The target is the carrier domain of the nonribosomal peptide synthetase SidC from Aspergillus fumigatus: SATETKIRDLTATFCGLDVVNVSKGTSFISLGIDSVTAIQFARKLRELQFEIVPSDIMRFPCVGALAEHVDERS

The starting binder is an antibody Fv: VH: EVQLVQSGAEVKKPGSSVKVSCKASGYTFTNDFMHWVRQAPGQGLEWIGEIFLPSDKTNYNQKFKDRATLTVDKSTSTAYMELSSLRSEDTAVYYCARYRVDIRTSRLTVIWGQGTLVTVSS VL: DIQMTQSPSSVSASVGDRVTITCKASQGIDIFLAWYQQKPGKSPKLLIYAGGRLASGVPSRFSDSGSGTDFTLTISSLQPEDFATYFCQQLYDKTLTFGGGTKVEIK

The two are predicted to dock like this:
């Protein structure tokens, strides 16, 4: 989806990875995103107009899950 | 070494505006936020707002949203905070600050400018 | 905006004392809170963030506890260099609001 694409692109940029290495099922934790890094990740997602708090990243722990959560709330 | 260097102290009359600058050195001025915070004499810290440097998108504390304007000049690596319709209550030290998270170590670092005293008096 | 309420506004203490400072959020913020130390004429210094993680160079006598709405900063044995003002800040939502501060003074 469009939401998945935006979140995937941001995830790759945030983690310093090529976007081809970030699938919708790749866990944020496996990429190095934890409660501390989630603070900044959430701020960047909010810049993309997604209403995300850091705890959402821990609860919806991959691109696909987070995108579905964002789309259900919109 | 990352540094944030702010413009010098200012004395302003009520009703005027002030524009404080914050120049970044020692890091790439991209893909991050700049935050602004003030502190009135003898008082606490008050978050004014933030600007996302790549897009110029801003978020403000509701208290300041009608009077504060955050901007950035990417060519000079300088962020600006402008506060209009100044009152004596706006007398404060104004700080820029950068919050950095290192993805590899999961460490948060907050880098502060040295502060800019703005005095509003008639 | 999420309001952060800090208490006490000041505390008078001696070297070696255990000092506690509380911070209460107007809504749940999970563990997403930071503590700062500020000395007169200086910029604030980050002490603790996100569930008790110490910033680089911060001595282990500083700790925090809490989650949700109620948080406590503890200095286990106060040292002369710890006389300062302490602030909490929520890191949860887009507005990064601060508590009102607690001044720790020598008795």
């Amino acid at each position: 989806s469009a939401t998945e694409t935006k979140i995937r692109d941001l995830t790759a940029t945030f983690c310093g990875l090529d976007v081809v290495n970030v699938s919708k099922g790749t866990s944020f934790i496996s990429l190095g995103i934890d409660s501390v890094t989630a603070i900044q990740f959430a701020r960047k997602l909010r810049e993309l107009q997604f209403e995300i708090v850091p705890s959402d990243i821990m609860r919806f722990p991959c691109v696909g899950a987070l995108a579905e959560h964002v789309d259900e709330r919109s | 070494e990352v540094q944030l260097v702010q413009s010098g102290a200012e004395v302003k009359k009520p009703g005027s505006s002030v524009k404080v600058s914050c120049k970044a050195s020692g890091y790439t001025f991209t893909n991050d936020f700049m935050h602004w915070v003030r502190q009135a004499p003898g008082q606490g810290l008050e978050w004014i707002g933030e600007i996302f440097l790549p897009s110029d998108k801003t978020n403000y504390n509701q208290k300041f949203k009608d009077r504060a304007t955050l901007t950035v000049d990417k060519s000079t690596s300088t962020a600006y905070m402008e506060l209009s319709s100044l009152r004596s209550e706006d007398t404060a030290v104004y700080y820029c600050a950068r919050y950095r998270v290192d993805i590899r170590t999961s460490r948060l670092t907050v880098i502060w400018g040295q502060g800019t005293l703005v005095t509003v008096s008639s | 905006d999420i309001q952060m309420t800090q208490s006490p506004s000041s505390v008078s203490a001696s070297v070696g004392d255990r000092v506690t400072i509380t911070c209460k959020a107007s809504q749940g913020i999970d563990i997403f809170l930071a503590w700062y130390q500020q000395k007169p004429g200086k910029s604030p210094k980050l002490l603790i963030y996100a569930g008790g993680r110490l910033a680089s160079g911060v001595p282990s006598r500083f700790s925090d506890s809490g989650s949700g709405t109620d948080f406590t900063l503890t200095i286990s044995s106060l040292q002369p260099e710890d006389f300062a003002t302490y602030f909490c800040q929520q890191l949860y939502d887009k507005t990064l609001t601060f508590g009102g501060g607690t001044k720790v003074e020598i008795k």

The site centres on a helical stretch of the target, running from hydrophobic Val36 and Ile39 through Gln40 to charged Arg43, Lys44 and Glu47. The heavy chain reaches both ends, while the light chain covers the hydrophobic pair and also meets Arg43. Numbering is sequential along each chain and follows no antibody scheme. Every structure and binding effect here is a computed estimate, presumably reasonable but never measured.

## Heavy V101Q

Q: Heavy Val101, in CDR-H3, rests against target Val36, Thr37 and Gln40. Would V101Q tighten or loosen the grip?

A: Loosen it greatly, the prediction says. No reliable pose emerges, perhaps because glutamine is too long and polar for this snug spot. The starting sequence remains the working design.

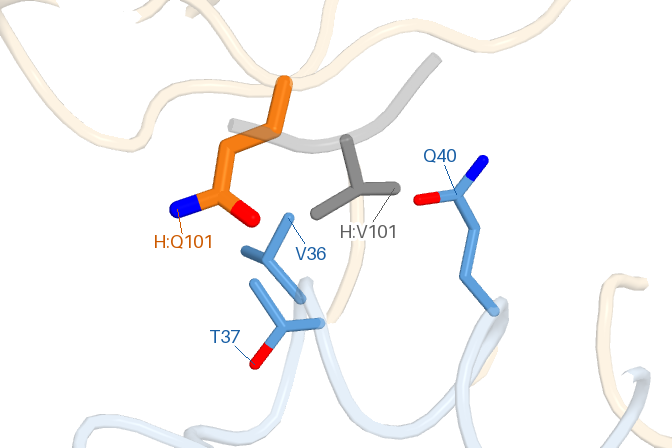
Heavy V101Q beside target Val36, Thr37 and Gln40, with the old side chain gray, the new one orange and target residues blue. These views use one predicted model apiece and draw its polar contacts as dashes; the text goes by what most predictions agree on, which may be fewer bonds.

## Light D93K

Q: Light Asp93, in CDR-L3, grazes target Arg43 and Arg46. What is the expected affinity change for D93K?

A: A predicted decrease. The mutant's placement is uncertain, but turning a negative charge positive beside two arginines plausibly causes repulsion.

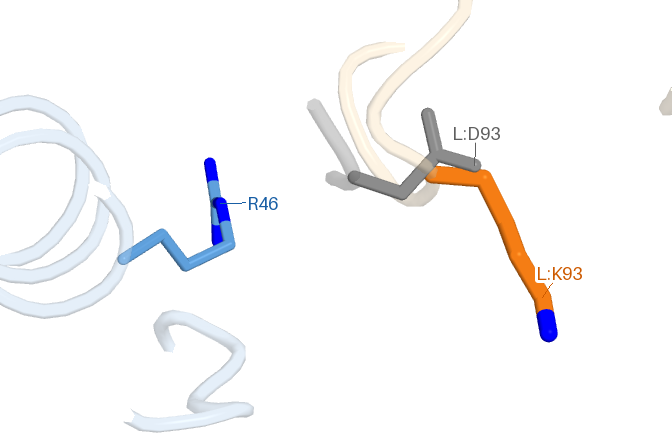
Light D93K laid onto the earlier design's pose, near target Arg46.

## Heavy R104E/light L96Y

Q: Heavy Arg104 has no consistent target contact, and light Leu96 leans on target Arg43. If the binder carried R104E/L96Y, would binding get stronger?

A: No, predicted binding stays about the same. The antibody adopts a different pose, with heavy Glu104 brushing target Ser55 and light Tyr96 brushing target Val36 and Thr37. That shift makes either mutation hard to interpret, and neither is kept.

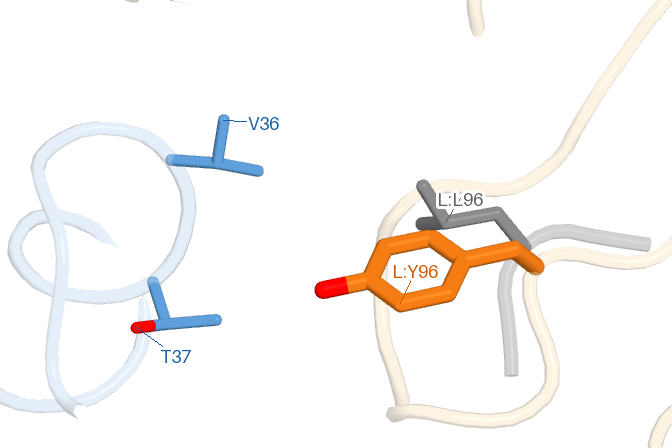
Light L96Y near target Val36 and Thr37, with the old binder laid onto the new pose.

## Heavy S55G

Q: Heavy Ser55, in CDR-H2, hydrogen-bonds to target Glu47. How does S55G alter recognition?

A: Modelled recognition worsens sharply, leaving no dependable pose. Glycine has no hydroxyl to offer the carboxylate, and it may also make the loop floppier.

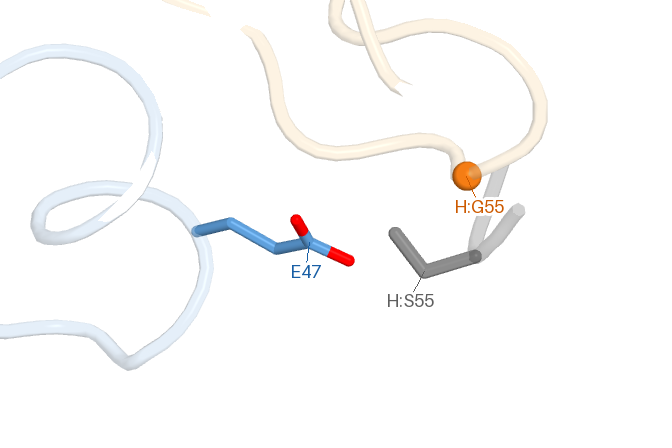
Heavy S55G beside target Glu47.

## Heavy R107T/light F32Y

Q: Heavy Arg107 makes no lasting contact, while light Phe32, in CDR-L1, lies against target Ser35, Ile39, Pro54 and Ser55. What's the binding verdict on R107T/F32Y?

A: Favorable: predicted binding is much stronger, and this becomes the working design. Light Tyr32 keeps the same neighbours, and heavy Thr107 skims target Val36. The heavy Tyr99 backbone gains a hydrogen bond to target Gln40, while heavy Val101 trades target Val36 for Phe14.

Tyrosine may suit the partly polar patch, or removing the arginine may let CDR-H3 settle differently. The two effects cannot be separated here.

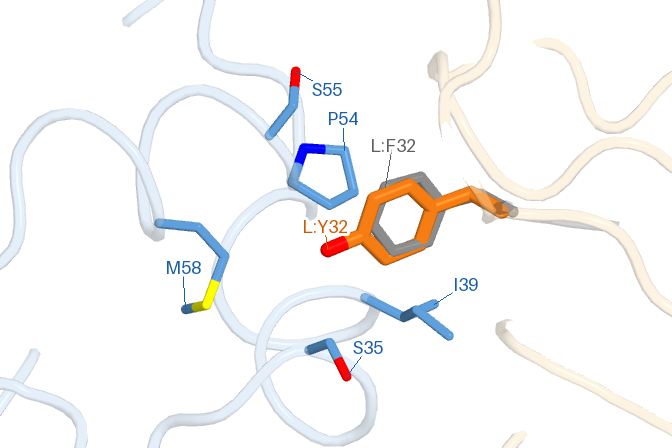
Light F32Y among target Ser35, Ile39, Pro54, Ser55 and Met58.

## Heavy S55G/light L91F

Q: Heavy Ser55 bonds to target Glu47, and light Leu91, in CDR-L3, presses on target Ile39. Would S55G/L91F tighten or loosen the grip?

A: Loosen it considerably, by prediction, with no trustworthy pose. S55G is already damaging alone, so this mutant says little about the phenylalanine.

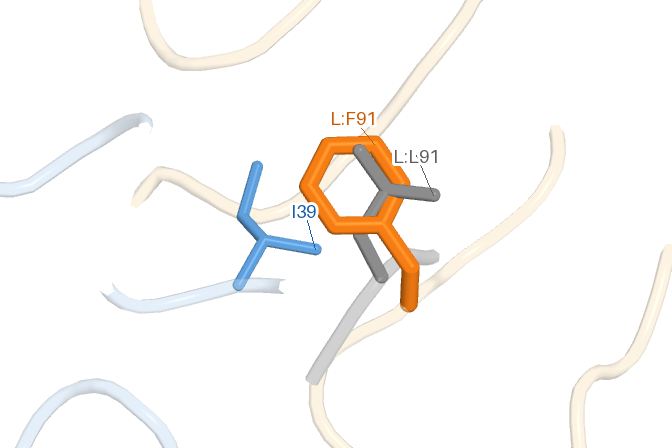
Light L91F beside target Ile39.

## Light Y49W

Q: Light Tyr49 is a framework residue that sits against target Val36. What is the expected affinity change for Y49W?

A: A large predicted decrease. There is no firm pose to inspect, but the wider tryptophan ring may fit poorly where tyrosine meets the valine.

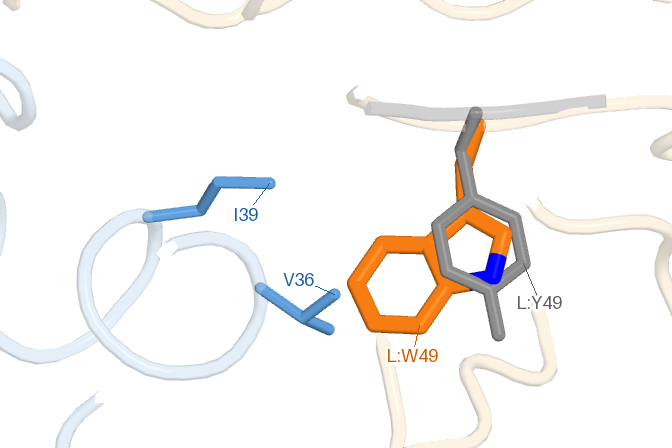
Light Y49W laid onto the earlier design's pose, near target Val36 and Ile39.

## Light D93Q/L96Y

Q: Light Asp93 now makes a backbone hydrogen bond to target Arg43, which light Leu96 also touches. If the binder carried D93Q/L96Y, would binding get stronger?

A: No, it is predicted to weaken greatly, and the pose is unresolved. As with D93K, a negative charge disappears near the target's arginines, though the bulky tyrosine could share the blame.

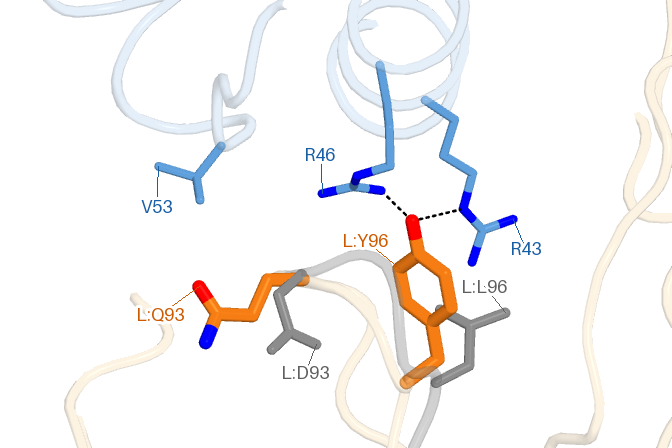
Light D93Q/L96Y with target Arg43, Arg46 and Val53.

## Light Y49L/L91F

Q: Light Tyr49 and Leu91 cover target Val36 and Ile39, respectively. How does Y49L/L91F alter recognition?

A: Predicted recognition gets far worse, with no convincing placement. Both replacements are hydrophobic, which suggests that this patch also demands the right shape. Either mutation could be responsible.

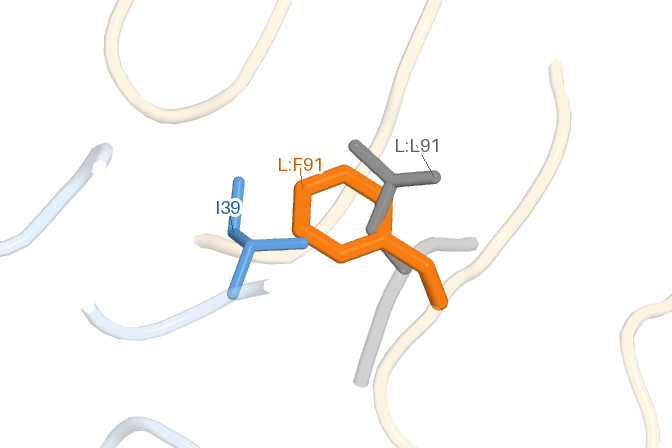
Light L91F laid onto the earlier design's pose, beside target Ile39.

## Heavy F52R/I103S

Q: Heavy Phe52 rests on target Glu47, and heavy Ile103 nestles among target Phe14, Gly32, Ile33 and Thr37. What's the binding verdict on F52R/I103S?

A: Unfavorable: computed binding is much weaker, and no clear pose forms. Serine probably gives up isoleucine's hydrophobic packing, while arginine brings positive charge near target Lys44. Their separate costs are unknown.

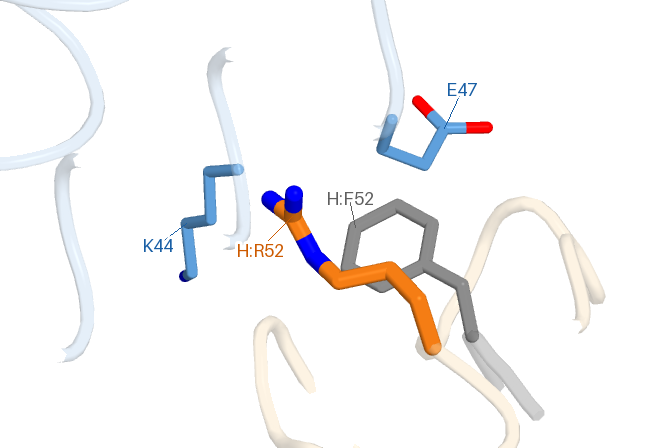
Heavy F52R laid onto the earlier design's pose, near target Lys44 and Glu47.

## Light L91Y

Q: Light Leu91 contacts target Ile39. Would L91Y alone tighten or loosen the grip?

A: Loosen it severely, according to the prediction. The pose is uncertain, but every mutant with an aromatic ring here fares badly, and this one isolates the position. The space probably suits leucine and little that is larger.

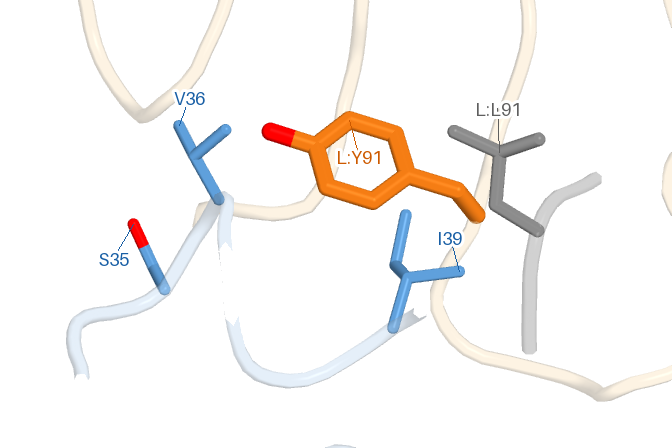
Light L91Y with target Ser35, Val36 and Ile39.

## Heavy Y99E/D102K

Q: In CDR-H3, heavy Tyr99 bonds through its backbone to target Gln40, and heavy Asp102 just reaches target Thr37. What is the expected affinity change for Y99E/D102K?

A: A predicted increase, and both mutations join the working design. Heavy Glu99 keeps the backbone bond and adds a salt bridge to target Arg43, while heavy Lys102 stays peripheral. Heavy Phe33 gains contact with target Gln40. In exchange, heavy Asn31 and Asp32 lose their hydrogen bonds to target Lys44 and Gln40, and heavy Phe52 leaves target Glu47.

The salt bridge is an appealing explanation, though this pair alone cannot establish it.

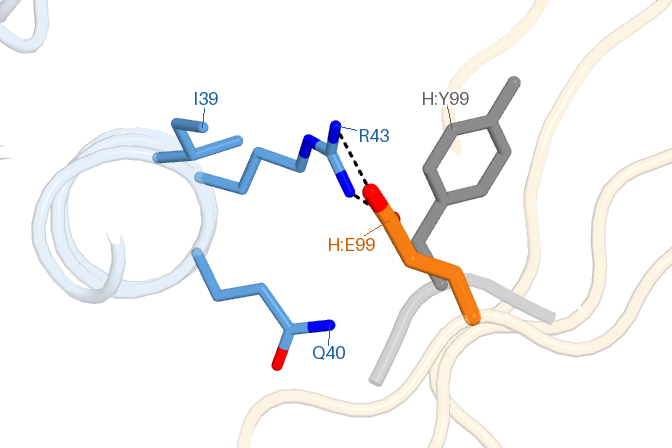
Heavy Y99E with target Ile39, Gln40 and Arg43.

## Heavy E99S

Q: Heavy Glu99 now pairs with target Arg43 and bonds through its backbone to target Gln40. If the binder carried E99S, would binding get stronger?

A: No, it is expected to weaken a great deal. Serine keeps the backbone bond and adds its own to target Gln40, and light Asp93, Lys94 and Leu96 pick up contacts with target Arg43. The salt bridge is gone, however, and these neutral interactions apparently cannot replace it. Since heavy Lys102 is still present, the result supports a real role for the glutamate.

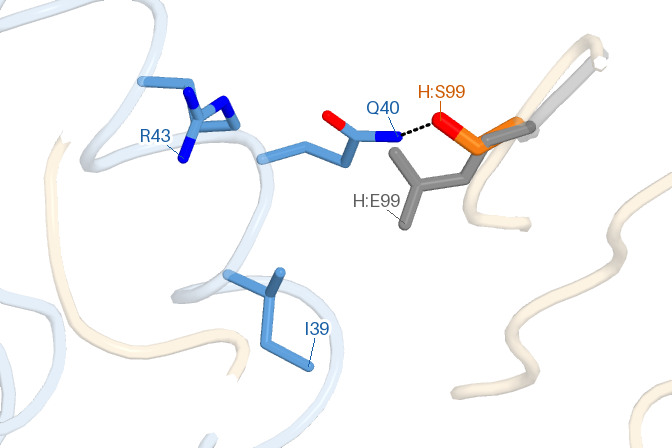
Heavy E99S with target Ile39, Gln40 and Arg43.

## Heavy F52D

Q: Heavy Phe52, in CDR-H2, now lies against target Lys44. How does F52D alter recognition?

A: Predicted recognition improves, and the working design takes on F52D. The aspartate forms a salt bridge with target Lys44, while hydrogen bonds appear from heavy Ser55 to target Glu47 and from heavy Glu99 to target Gln40. Heavy Asp52 also touches the like-charged target Glu47, but the new attractions seem to outweigh that repulsion.

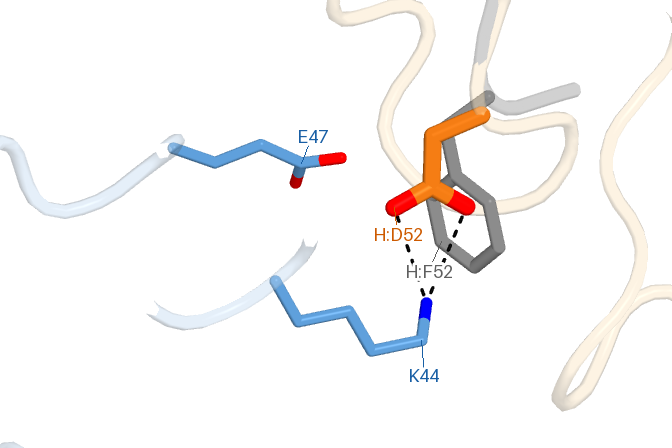
Heavy F52D beside target Lys44 and Glu47.

## Heavy V101L/light L96F

Q: Heavy Val101 fits against target Phe14, Thr37 and Gln40, while light Leu96 now only grazes target Arg43. What's the binding verdict on V101L/L96F?

A: Unfavorable: weaker predicted binding. Heavy Leu101 keeps the same partners, and light Phe96 settles onto target Arg43. Heavy His35 gains a hydrogen bond to that arginine, and light Tyr32 gains one to the target Ser35 backbone, but heavy Glu99 loses its backbone bond to target Gln40. Added bulk at either position may nudge CDR-H3 out of place despite the new contacts.

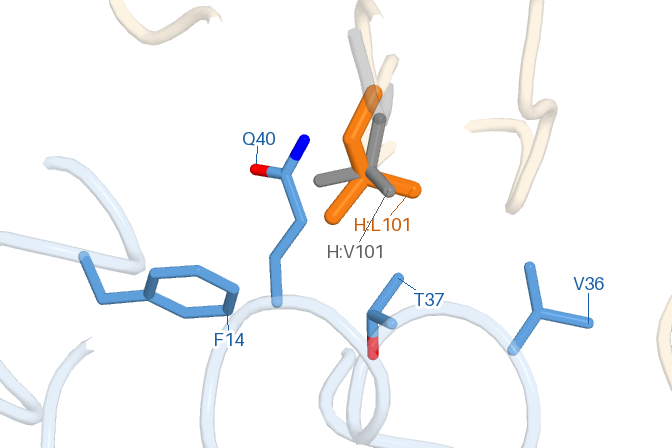
Heavy V101L among target Phe14, Val36, Thr37 and Gln40.

## Light R53Q/L96P

Q: Light Arg53, in CDR-L2, hydrogen-bonds to target Ser35 and leans on target Val36, while light Leu96 brushes target Arg43. Would R53Q/L96P tighten or loosen the grip?

A: Neither, the prediction suggests. Light Gln53 retains only a faint touch on target Val36, and light Pro96 has no stable contact. The lost interactions seem to contribute little, and the working design stays unchanged.

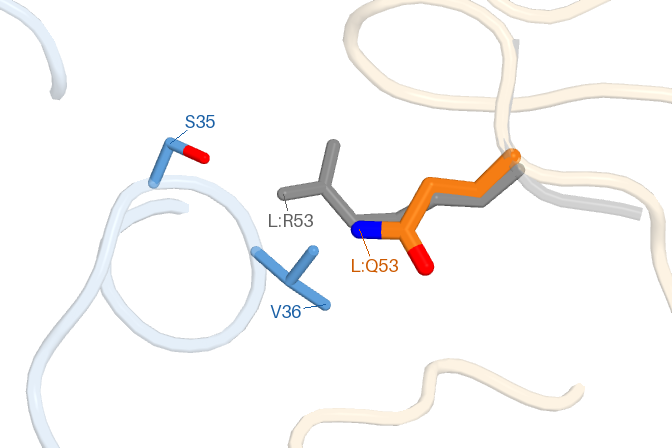
Light R53Q beside target Ser35 and Val36.

## Heavy K57Y

Q: Heavy Lys57, in CDR-H2, lies along target Glu47. What is the expected affinity change for K57Y?

A: None to speak of is predicted, so the mutation is not kept. Tyrosine preserves the contact and adds a hydrogen bond to target Gln49. A bond at the edge of the site may do little more than replace one with water.

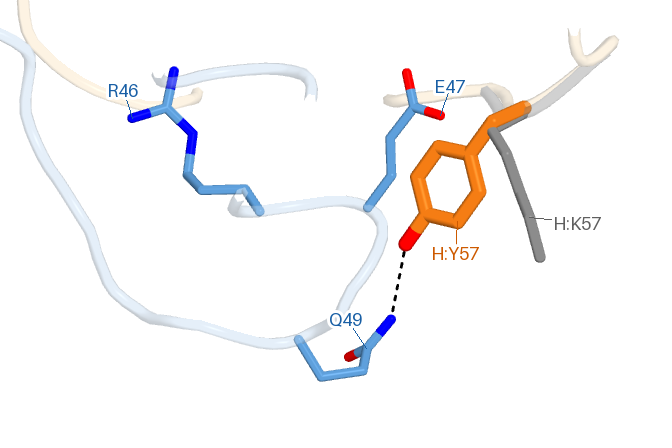
Heavy K57Y with target Arg46, Glu47 and Gln49.

## Heavy K57H/light Y49W

Q: Heavy Lys57 touches target Glu47, and light Tyr49 touches target Val36. If the binder carried K57H/Y49W, would binding get stronger?

A: No, modelled binding weakens instead. Both new rings keep those contacts, but hydrogen bonds from heavy Glu99 to target Gln40 and from light Arg53 to target Ser35 disappear. Tryptophan is the likelier cause, given its earlier result alone, although histidine may contribute.

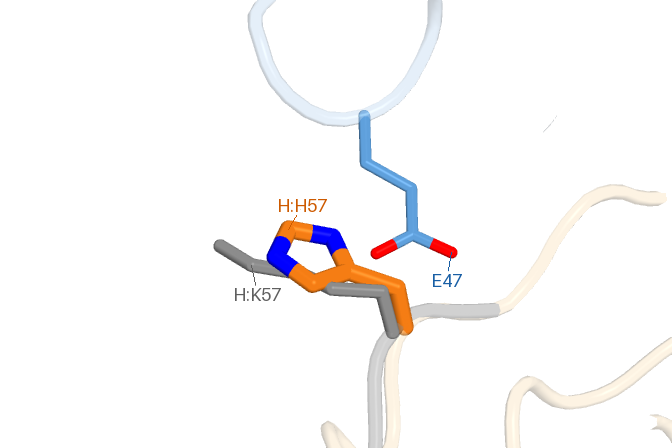
Heavy K57H beside target Glu47.

## What this target wants

The best design overall carries heavy F52D/Y99E/D102K/R107T and light F32Y: VH: EVQLVQSGAEVKKPGSSVKVSCKASGYTFTNDFMHWVRQAPGQGLEWIGEIDLPSDKTNYNQKFKDRATLTVDKSTSTAYMELSSLRSEDTAVYYCARERVKIRTSTLTVIWGQGTLVTVSS VL: DIQMTQSPSSVSASVGDRVTITCKASQGIDIYLAWYQQKPGKSPKLLIYAGGRLASGVPSRFSDSGSGTDFTLTISSLQPEDFATYFCQQLYDKTLTFGGGTKVEIK

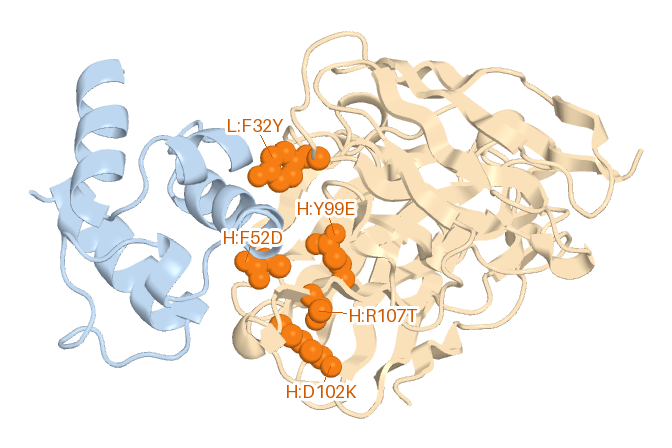
The whole final complex, with the target pale blue, the binder pale orange and side chains that differ from the start as orange spheres.

This design is predicted to bind far better than the start, with a confidently modelled interface. The predictions favor acidic side chains facing the target's basic ones: heavy Glu50 and Glu99 against Arg43, and heavy Asp52 against Lys44. Heavy Phe33 lies across the same stretch, and small hydrogen-bonding residues flank the site, with heavy Ser55 meeting target Glu47 and heavy Ser106 meeting target Asp34.

On the hydrophobic side, they favor closely fitted aliphatic residues: heavy Val101 and Ile103 around target Phe14 and Thr37, and light Leu91 on target Ile39. Tyrosines complete the cover, with light Tyr49 on target Val36 and light Tyr32 and Tyr92 around target Pro54 and Ser55. Heavy position 57 and light positions 53 and 96 appear to tolerate some changes.

The predictions argue against glycine at heavy 55, serine at heavy 99, glutamine at heavy 101, tryptophan at light 49, an aromatic ring at light 91 and a positive charge at light 93. Against this target, they reward matching charge and size more reliably than simply adding contacts.